Minibinder edits against signal peptidase I from Lachnotalea glycerini

The target, signal peptidase I or a portion of it: MQDGRFDLDSSSAKDFMSFLFEKKKINKIKIIGKSMEPTIMKGEVVRFENDISNLKVGDIVLFFNKDHLTTHRICEIILNYNTKYYITRGDSENSGVEKIKEEIILGKVLL

The starting binder, 69 residues long: NEEEQKKAFLKIYNKIKTAGDENVSIILTEAEDDGDDDTIVFTLELNIDGVEHDLEFISKDHKFTVKPN

Folding the sequences together gives this model.
């Protein structure tokens, strides 16, 4: 038996999430992945700010990685033909590496 | 049913829009599925004017399910 669910079209979901971040309604994140261990342990609730105007190498950012949220550290900032890219990686061994643009970064973790 | 769930979501959305900023707190839970079949994208734990709600945005085949408290 399926639990009752409904399609929320992706534009409505995006509008809702944009509203939440724009109005600073989200100020804490519960981390359930292991990729930032031991810096952030699984289950920790950390503070979050959505001002990304001053991102630097070493900052920990939350971003959309396909259809799930990922919290990783900026290891490198690359400027290529006026396009800025951020190379991100988790602090734990064997964590994945991403190359992302600012557009998918939702904010940064405050430790 | 689906229409009732959608109405519940929209009621929560409207409550967030009308509550004062100091009366809304939200914890965003990132999701990483450890070995199960479904992907959970994120969960919001909301407190609006002292009333707690949970919203789950579960991604399965790029569809979202909302489960209000």
């Amino acid at each position: 038996m399926q639990d009752g669910r409904f399609d929320l079209d992706s534009s409505s979901a995006k509008d809702f999430m944009s509203f939440l971040f724009e109005k600073k309604k989200i100020n804490k994140i519960k981390i359930i992945g292991k990729s930032m261990e031991p810096t952030i342990m699984k289950g920790e609730v950390v503070r979050f700010e959505n001002d990304i105007s001053n991102l630097k190498v070493g900052d920990i950012v939350l971003f959309f990685n396909k259809d799930h949220l990922t919290t990783h550290r900026i290891c490198e900032i690359i400027l290529n033909y006026n396009t800025k890219y951020y190379i991100t990686r988790g602090d734990s061994e064997n964590s994945g590496v991403e190359k992302i643009k600012e557009e998918i970064i939702l904010g940064k973790v405050l430790l | 049913n689906e229409e009732e769930q959608k109405k519940a979501f929209l009621k929560i959305y409207n409550k967030i829009k009308t509550a004062g900023d100091e009366n809304v707190s939200i914890i965003l839970t990132e999701a990483e599925d450890d070995g199960d079949d479904d992907t959970i994208v994120f969960t919001l734990e909301l407190n609006i004017d002292g009333v707690e709600h949970d919203l789950e945005f579960i991604s399965k085949d790029h569809k979202f399910t909302v489960k209000p408290n």

The site combined the target's N-terminal stretch around Phe6 and Leu8, a helix bearing Phe16, Met17, Phe19 and Leu20, and an exposed strand through Lys28 and Lys30, with Leu69 nearby. The binder's first strand paired with that strand, while its first helix and other strands covered the hydrophobic side chains. All structures and binding outcomes here were computed, not measured in the lab. Each trial edited the incumbent, the best binder up to that point.

Trial 1 changed Phe9 to Trp, Thr29 to Asp, Phe57 to Leu and Ser59 to Asn. This variant was predicted to bind more weakly than the starting design, which remained the incumbent. It could not be placed reliably on the target, leaving the cause uncertain. Binder Phe9 and Phe57 had both rested on target Phe16, so resizing them may have spoiled an aromatic cluster.

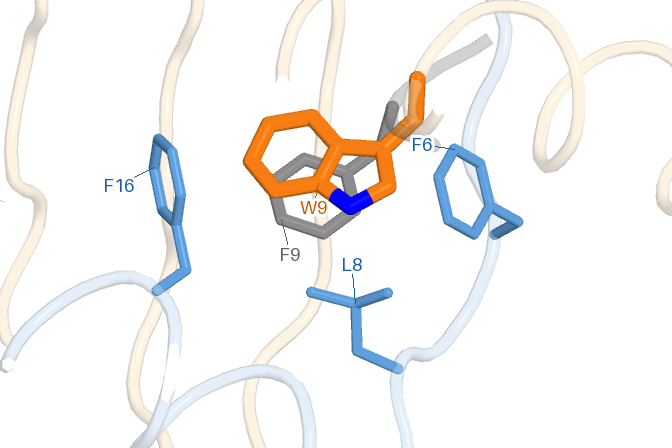
Binder Phe9 to Trp near target Phe6, Leu8 and Phe16, with the old side chain gray, the new one orange and target residues blue. Only one of the repeated predictions is pictured each time, with dashes for its possible hydrogen bonds; the description keeps to bonds found in a majority of the models.

Trial 2 combined Lys6 to Leu, Glu30 to Phe, Phe64 to Trp and Lys67 to Glu. Predicted affinity increased, and all four edits were carried forward. In the binder's first strand, Glu30 had hydrogen-bonded to target Thr71. Phe30 gave that up, packed against target Ile29, Ile31, Leu62 and Leu69, and extended the backbone pairing to Ile32. Such greasy surroundings plausibly suit a ring better than a carboxylate. In the last strand, Trp64 reached target Ser10, Ala13 and Asp67, and Glu67 settled against Gly4 and Arg5. Leu6 stayed on target Phe6. No single edit could be credited.

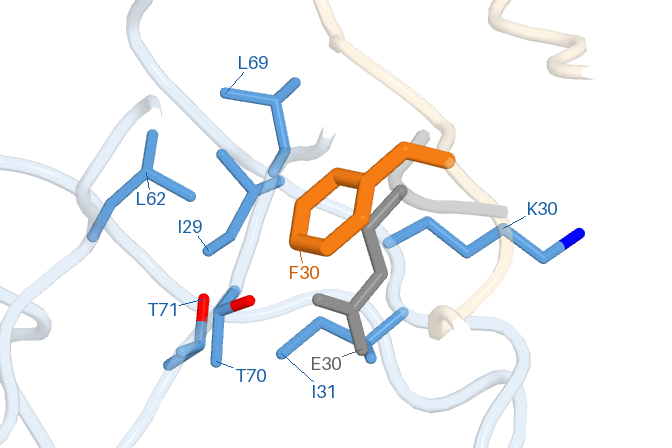
Binder Glu30 to Phe near target Ile29, Ile31, Leu62, Leu69 and Thr71.

Trial 3 swapped in Leu6 to Lys, Ile16 to Leu, Glu32 to Pro and Glu67 to Lys. The binder ended up weaker in the prediction, and the incumbent stayed. Helix residue Leu16 lost target Leu20 and Lys25. Loop residue Glu32 had hydrogen-bonded to target Ile32, Lys34 and Ser35, whereas proline, lacking both a backbone NH and a polar side chain, held no lasting contact. Both lysines kept their predecessors' neighbours.

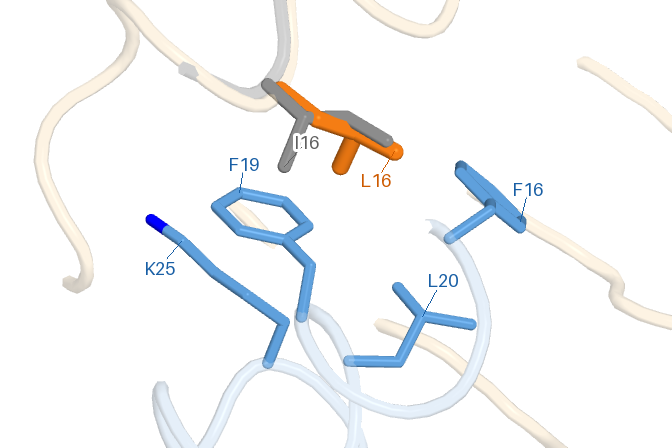
Binder Ile16 to Leu near target Phe16, Phe19, Leu20 and Lys25.

Trial 4 made Leu6 to Thr, Ile27 to Tyr, Phe30 to Tyr and Asp33 to Glu. The model suggested far lower affinity, and the edits were dropped. No dependable complex emerged. The old residues had touched target Phe6, Lys28, the Ile29 and Leu62 pocket, and His68 respectively, and which change mattered was unclear.

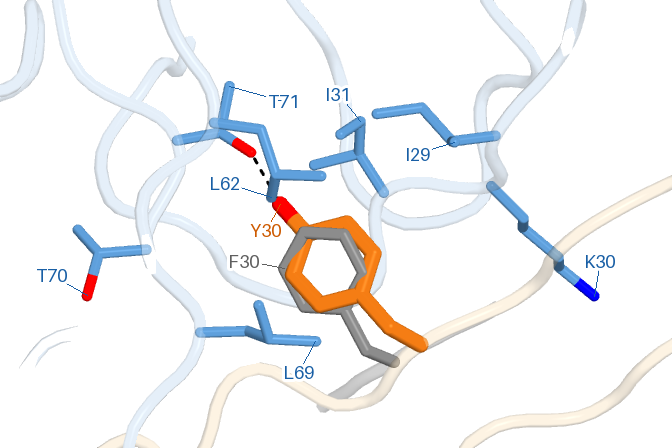
Binder Phe30 to Tyr near target Ile29, Ile31, Leu62 and Leu69.

Trial 5 paired Phe30 to Tyr with Leu55 to Ile. The binder showed a large computed loss in affinity, and neither edit was kept. Tyr30 retained only target Leu69, and the backbone bonds from binder positions 30 and 32 to the target strand disappeared. The added hydroxyl may have been hard to bury among aliphatic side chains. In the third strand, Ile55 only grazed target Phe16, which Leu55 had packed against.

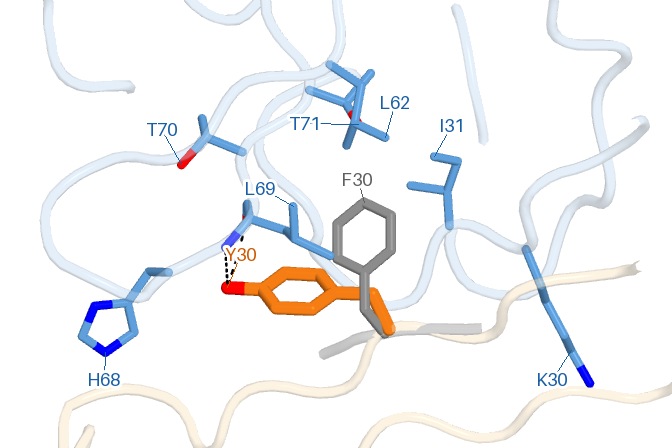
Binder Phe30 to Tyr near target Ile31, Leu62, Leu69 and Thr71.

Trial 6 changed Lys17 to Gly and Leu28 to Phe. This variant was predicted to be a much weaker binder and was set aside. Gly17 lost the contact with target Phe19, and glycine also tends to destabilize helices. Phe28 kept its strand pairing and added target Phe21 and Leu62, but the binder shifted on the target. The larger ring may have gained neighbours at the expense of the overall fit.

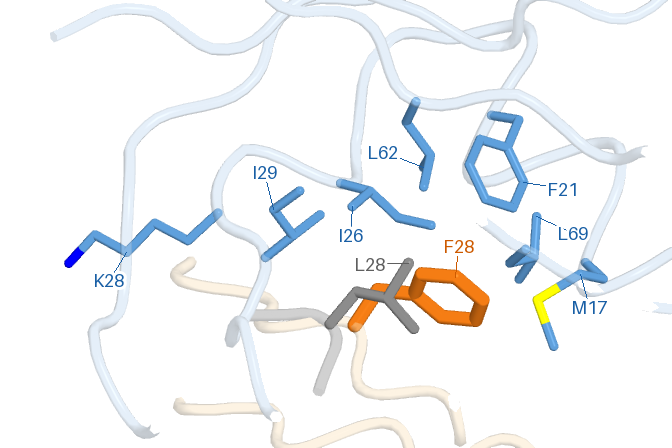
Binder Leu28 to Phe near target Met17, Phe21, Ile26, Ile29, Leu62 and Leu69.

Trial 7 combined Asn1 to Gln, Gln5 to Leu, Ile26 to Gln and Phe30 to Val. Predicted affinity fell sharply, so the incumbent stood. The binding arrangement was too uncertain to read. Binder Ile26 had packed on target Leu20, Lys25 and Ile26, so making it polar while shrinking Phe30 could have loosened both ends of the paired strand.

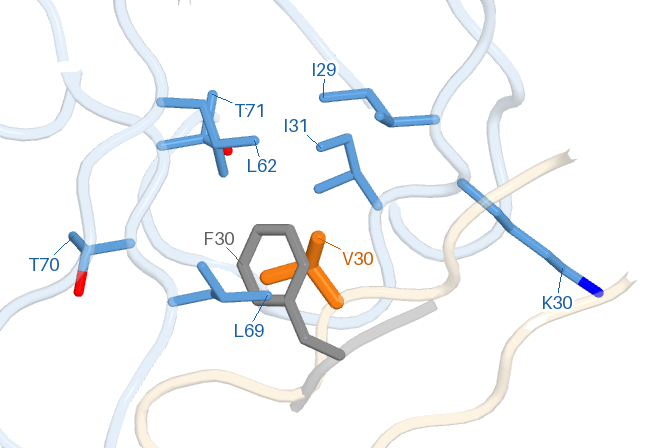
Binder Phe30 to Val near target Ile29, Ile31, Leu62 and Leu69.

Trial 8 swapped in Leu6 to Glu, Ile26 to Lys, Phe30 to His and Leu44 to Tyr. The binder came out far weaker in the model and was discarded. It had no trustworthy placement. All four edits put charged or polar groups where nonpolar residues had met the target, including Leu44 against target Phe16 and Leu20, a plausible but unconfirmed cause.

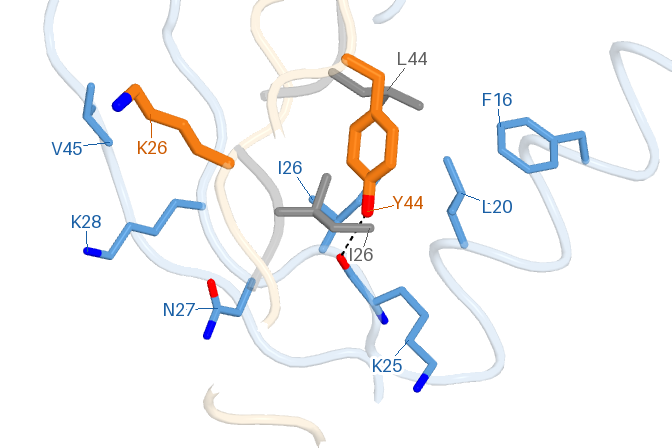
Binder Ile26 to Lys and Leu44 to Tyr near target Phe16, Leu20, Lys25 and Ile26.

Trial 9 made Glu2 to Ser and Phe42 to Trp. The model suggested higher affinity, and this variant became the incumbent. Ser2 kept its contact with target Phe6 while removing a negative charge near target Asp7. In the second strand, Phe42 had touched only target Met17, whereas the larger indole also reached Ala13, Phe64 and Leu69. Less repulsion, fuller packing or both could explain the gain.

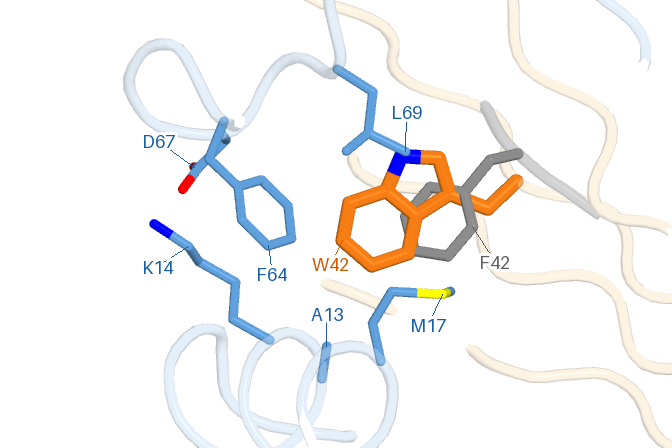
Binder Phe42 to Trp near target Ala13, Met17, Phe64 and Leu69.

Trial 10 changed Asn1 to Ser, Leu55 to Val, Thr65 to Ile and Val66 to Ile. A steep loss in affinity was predicted, and none was retained. The shorter Val55 no longer reached target Phe16. In the last strand, Ile65 lost the hydrogen bonds that threonine had made with target Arg5, along with packing on Asp7. Ile66 preserved valine's contacts, and position 1 stayed off the target.

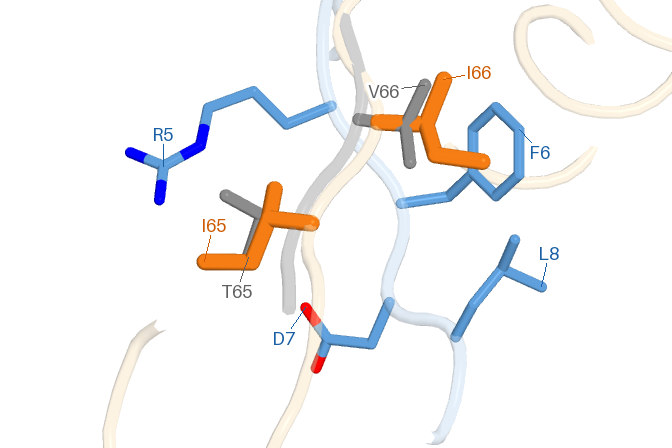
Binder Val66 to Ile and Thr65 to Ile near target Arg5, Phe6, Asp7 and Leu8.

Trial 11 paired Asn1 to Ser with Phe30 to Asp. This variant was modelled as a far weaker binder and was not kept. Asp30 held on to target Lys30 and Leu69 but lost Ile29, Ile31 and Leu62, and binder Glu32 lost its backbone bond to target Ile32. Position 1 had no steady contact in either form, so the short, charged side chain in the hydrophobic pocket was the likely cause.

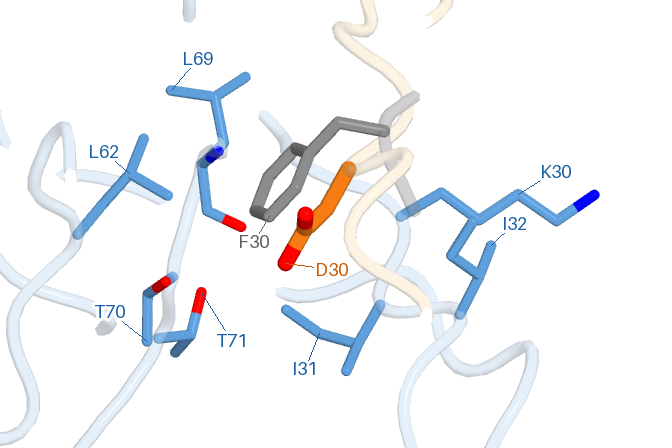
Binder Phe30 to Asp near target Lys30, Ile31, Leu62 and Leu69.

Trial 12 combined Ser25 to Asp with Ala31 to Glu. Predicted affinity roughly matched that of the incumbent, which was retained. Asp25 gave up serine's hydrogen bond to target Asn27, while Glu31 packed on target Ile32, which alanine had only brushed. These positions at the ends of the first strand seemed tolerant, although opposing effects could have cancelled.

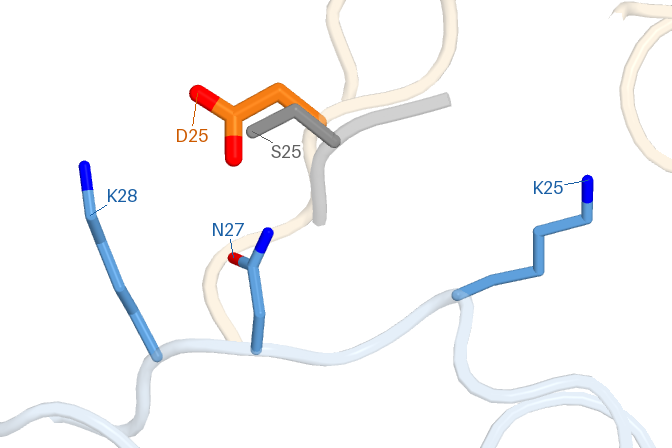
Binder Ser25 to Asp near target Lys25, Asn27 and Lys28.

Trial 13 swapped in Phe9 to Trp, Ile26 to Leu, Ile27 to Val and Glu67 to Ile. The binder ended up much weaker by prediction, and the edits were dropped. Leu26 lost target Leu20 and Lys25 and the backbone bonds to Asn27 and Lys28, perhaps because leucine favors strands less than isoleucine does. Ile67 lost the salt bridge to target Arg5. Trp9 added target Leu8, and Val27 stayed on Lys28.

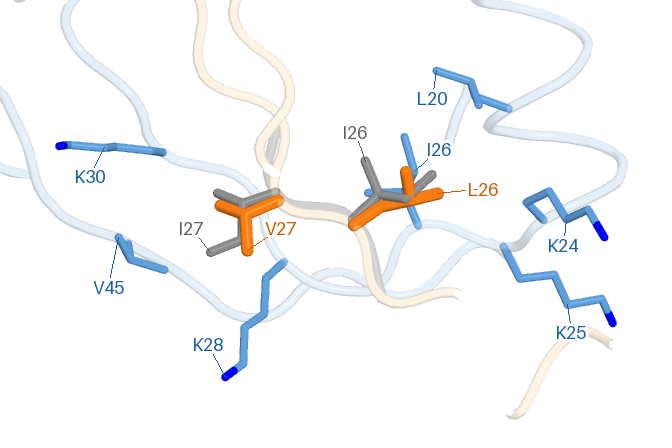
Binder Ile26 to Leu and Ile27 to Val near target Leu20, Lys25, Ile26 and Lys28.

Trial 14 made Ser2 to Asn, Phe9 to Tyr, Ile26 to Asn and Leu55 to Ala. The model suggested far lower affinity, leaving the incumbent in place. It found no convincing complex. Binder positions 9, 26 and 55 had covered target Phe16 or Leu20, and smaller or more polar residues may have covered that helix poorly.

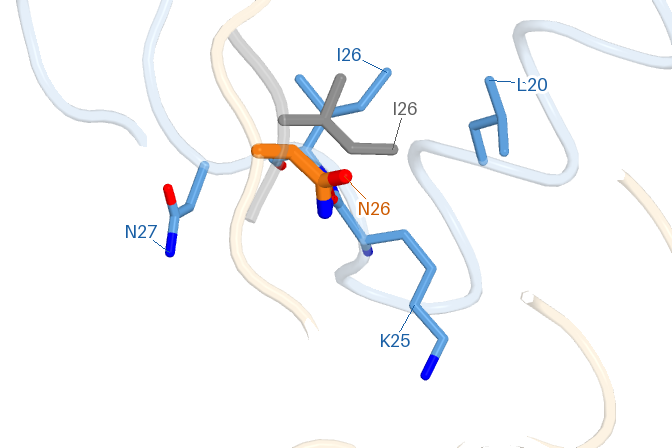
Binder Ile26 to Asn near target Leu20, Lys25, Ile26 and Asn27.

Trial 15 changed Leu6 to Arg, Ala19 to Thr, Phe30 to His and Glu67 to Lys. The binder showed a large predicted loss in affinity and was set aside. His30 hydrogen-bonded to target Thr71 and the Leu69 backbone but lost Ile29, Ile31, Leu62 and its strand pairing, suggesting that polar bonds were a poor trade here. Lys67 replaced the salt bridge to target Arg5 with a like charge. Contacts at binder positions 6 and 19 were unchanged.

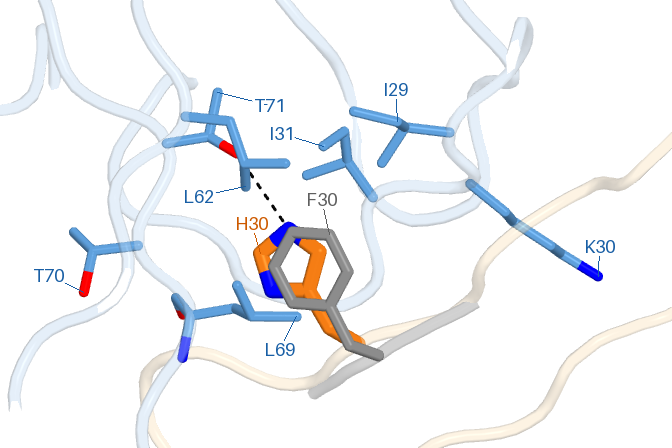
Binder Phe30 to His near target Ile31, Leu62, Leu69, Thr70 and Thr71.

Trial 16 paired Ile26 to Met with Ile27 to Val. This variant was predicted to bind more weakly and was not adopted. Met26 kept target Leu20, Ile26 and the backbone bond to Lys28, but lost Lys25 and the bonds to Asn27. Val27 still touched target Lys28. The contacts pointed to position 26, where a β-branched side chain may hold the strand in shape, though the edits were not separated.

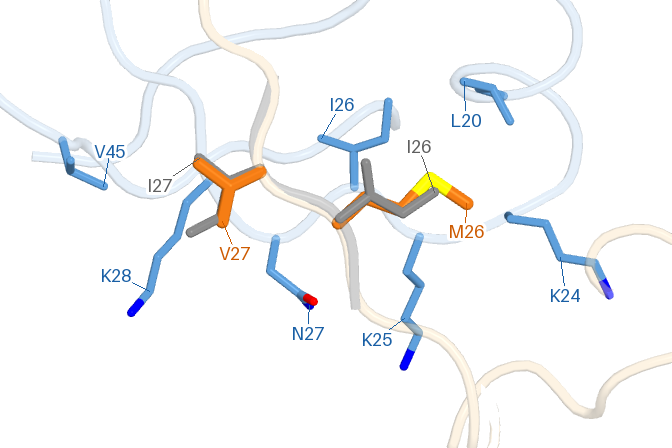
Binder Ile26 to Met and Ile27 to Val near target Leu20, Lys25, Ile26, Asn27 and Lys28.

Trial 17 combined Gln5 to Ala, Leu6 to Lys, Phe30 to Glu and Trp42 to Phe. Computed affinity dropped steeply, and the incumbent stayed. Glu30 regained its hydrogen bond to target Thr71 but lost Ile29, Leu62 and Leu69, and the pairing with Ile32 broke. Phe42 lost target Ala13 and Met17, and Ala5 lost Phe6, while Lys6 still touched it. The thinner hydrophobic packing probably accounted for much of the drop.

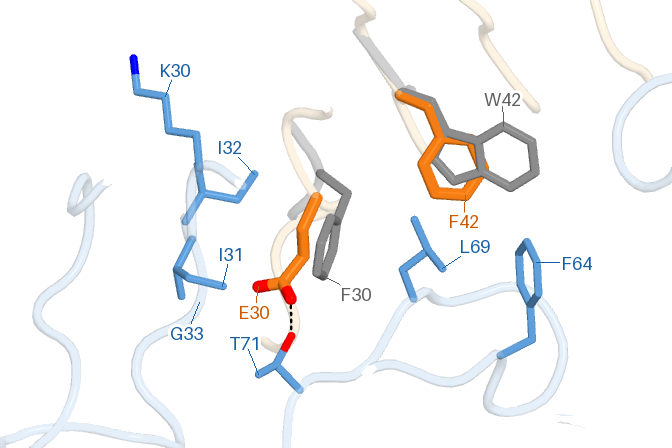
Binder Phe30 to Glu and Trp42 to Phe near target Ile31, Phe64, Leu69 and Thr71.

The best design overall came from trial 9: NSEEQLKAFLKIYNKIKTAGDENVSIILTFAEDDGDDDTIVWTLELNIDGVEHDLEFISKDHKWTVEPN

It carried Glu2 to Ser, Lys6 to Leu, Glu30 to Phe, Phe42 to Trp, Phe64 to Trp and Lys67 to Glu. It was predicted to bind far more strongly than the starting design, with a confidently modelled interface.

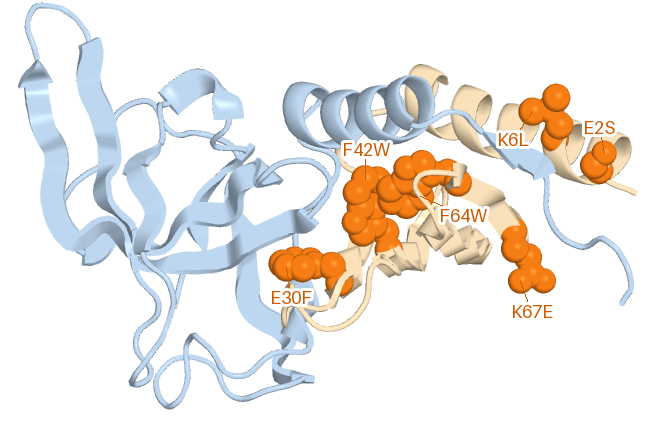
The final complex, with the target pale blue, the binder pale orange and side chains that differ from the start as orange spheres.

The predictions favor a binder that pairs its backbone with the target from Asn27 to Ile32 and again along Phe6 to Leu8, with well-fitted hydrophobic side chains between. Every edit was made alongside others, so individual preferences remain inferences. The clearest is Phe at binder position 30, against target Ile29, Ile31, Leu62 and Leu69, since every variant replacing it with Tyr, His, Val, Asp or Glu fared far worse. Ile at 26 comes next, as even variants with Leu or Met lost ground. The favored design also has Leu at 28, Trp at 42 and 64 near target Ala13, and Phe9, Ile16, Leu55 and Phe57 around target Phe16.

At the rim, the predictions favor Glu32 for hydrogen bonds to the target's Lys34 and Ser35 loop, Thr65 and Glu67 beside target Arg5, and a neutral residue at 2 near target Asp7. Binder positions 25 and 31 appear to allow some variation. They argue against polar groups in the hydrophobic pockets, proline at 32, a shorter side chain at 55, positive charge at 67, and added bulk that shifts the binder on the target.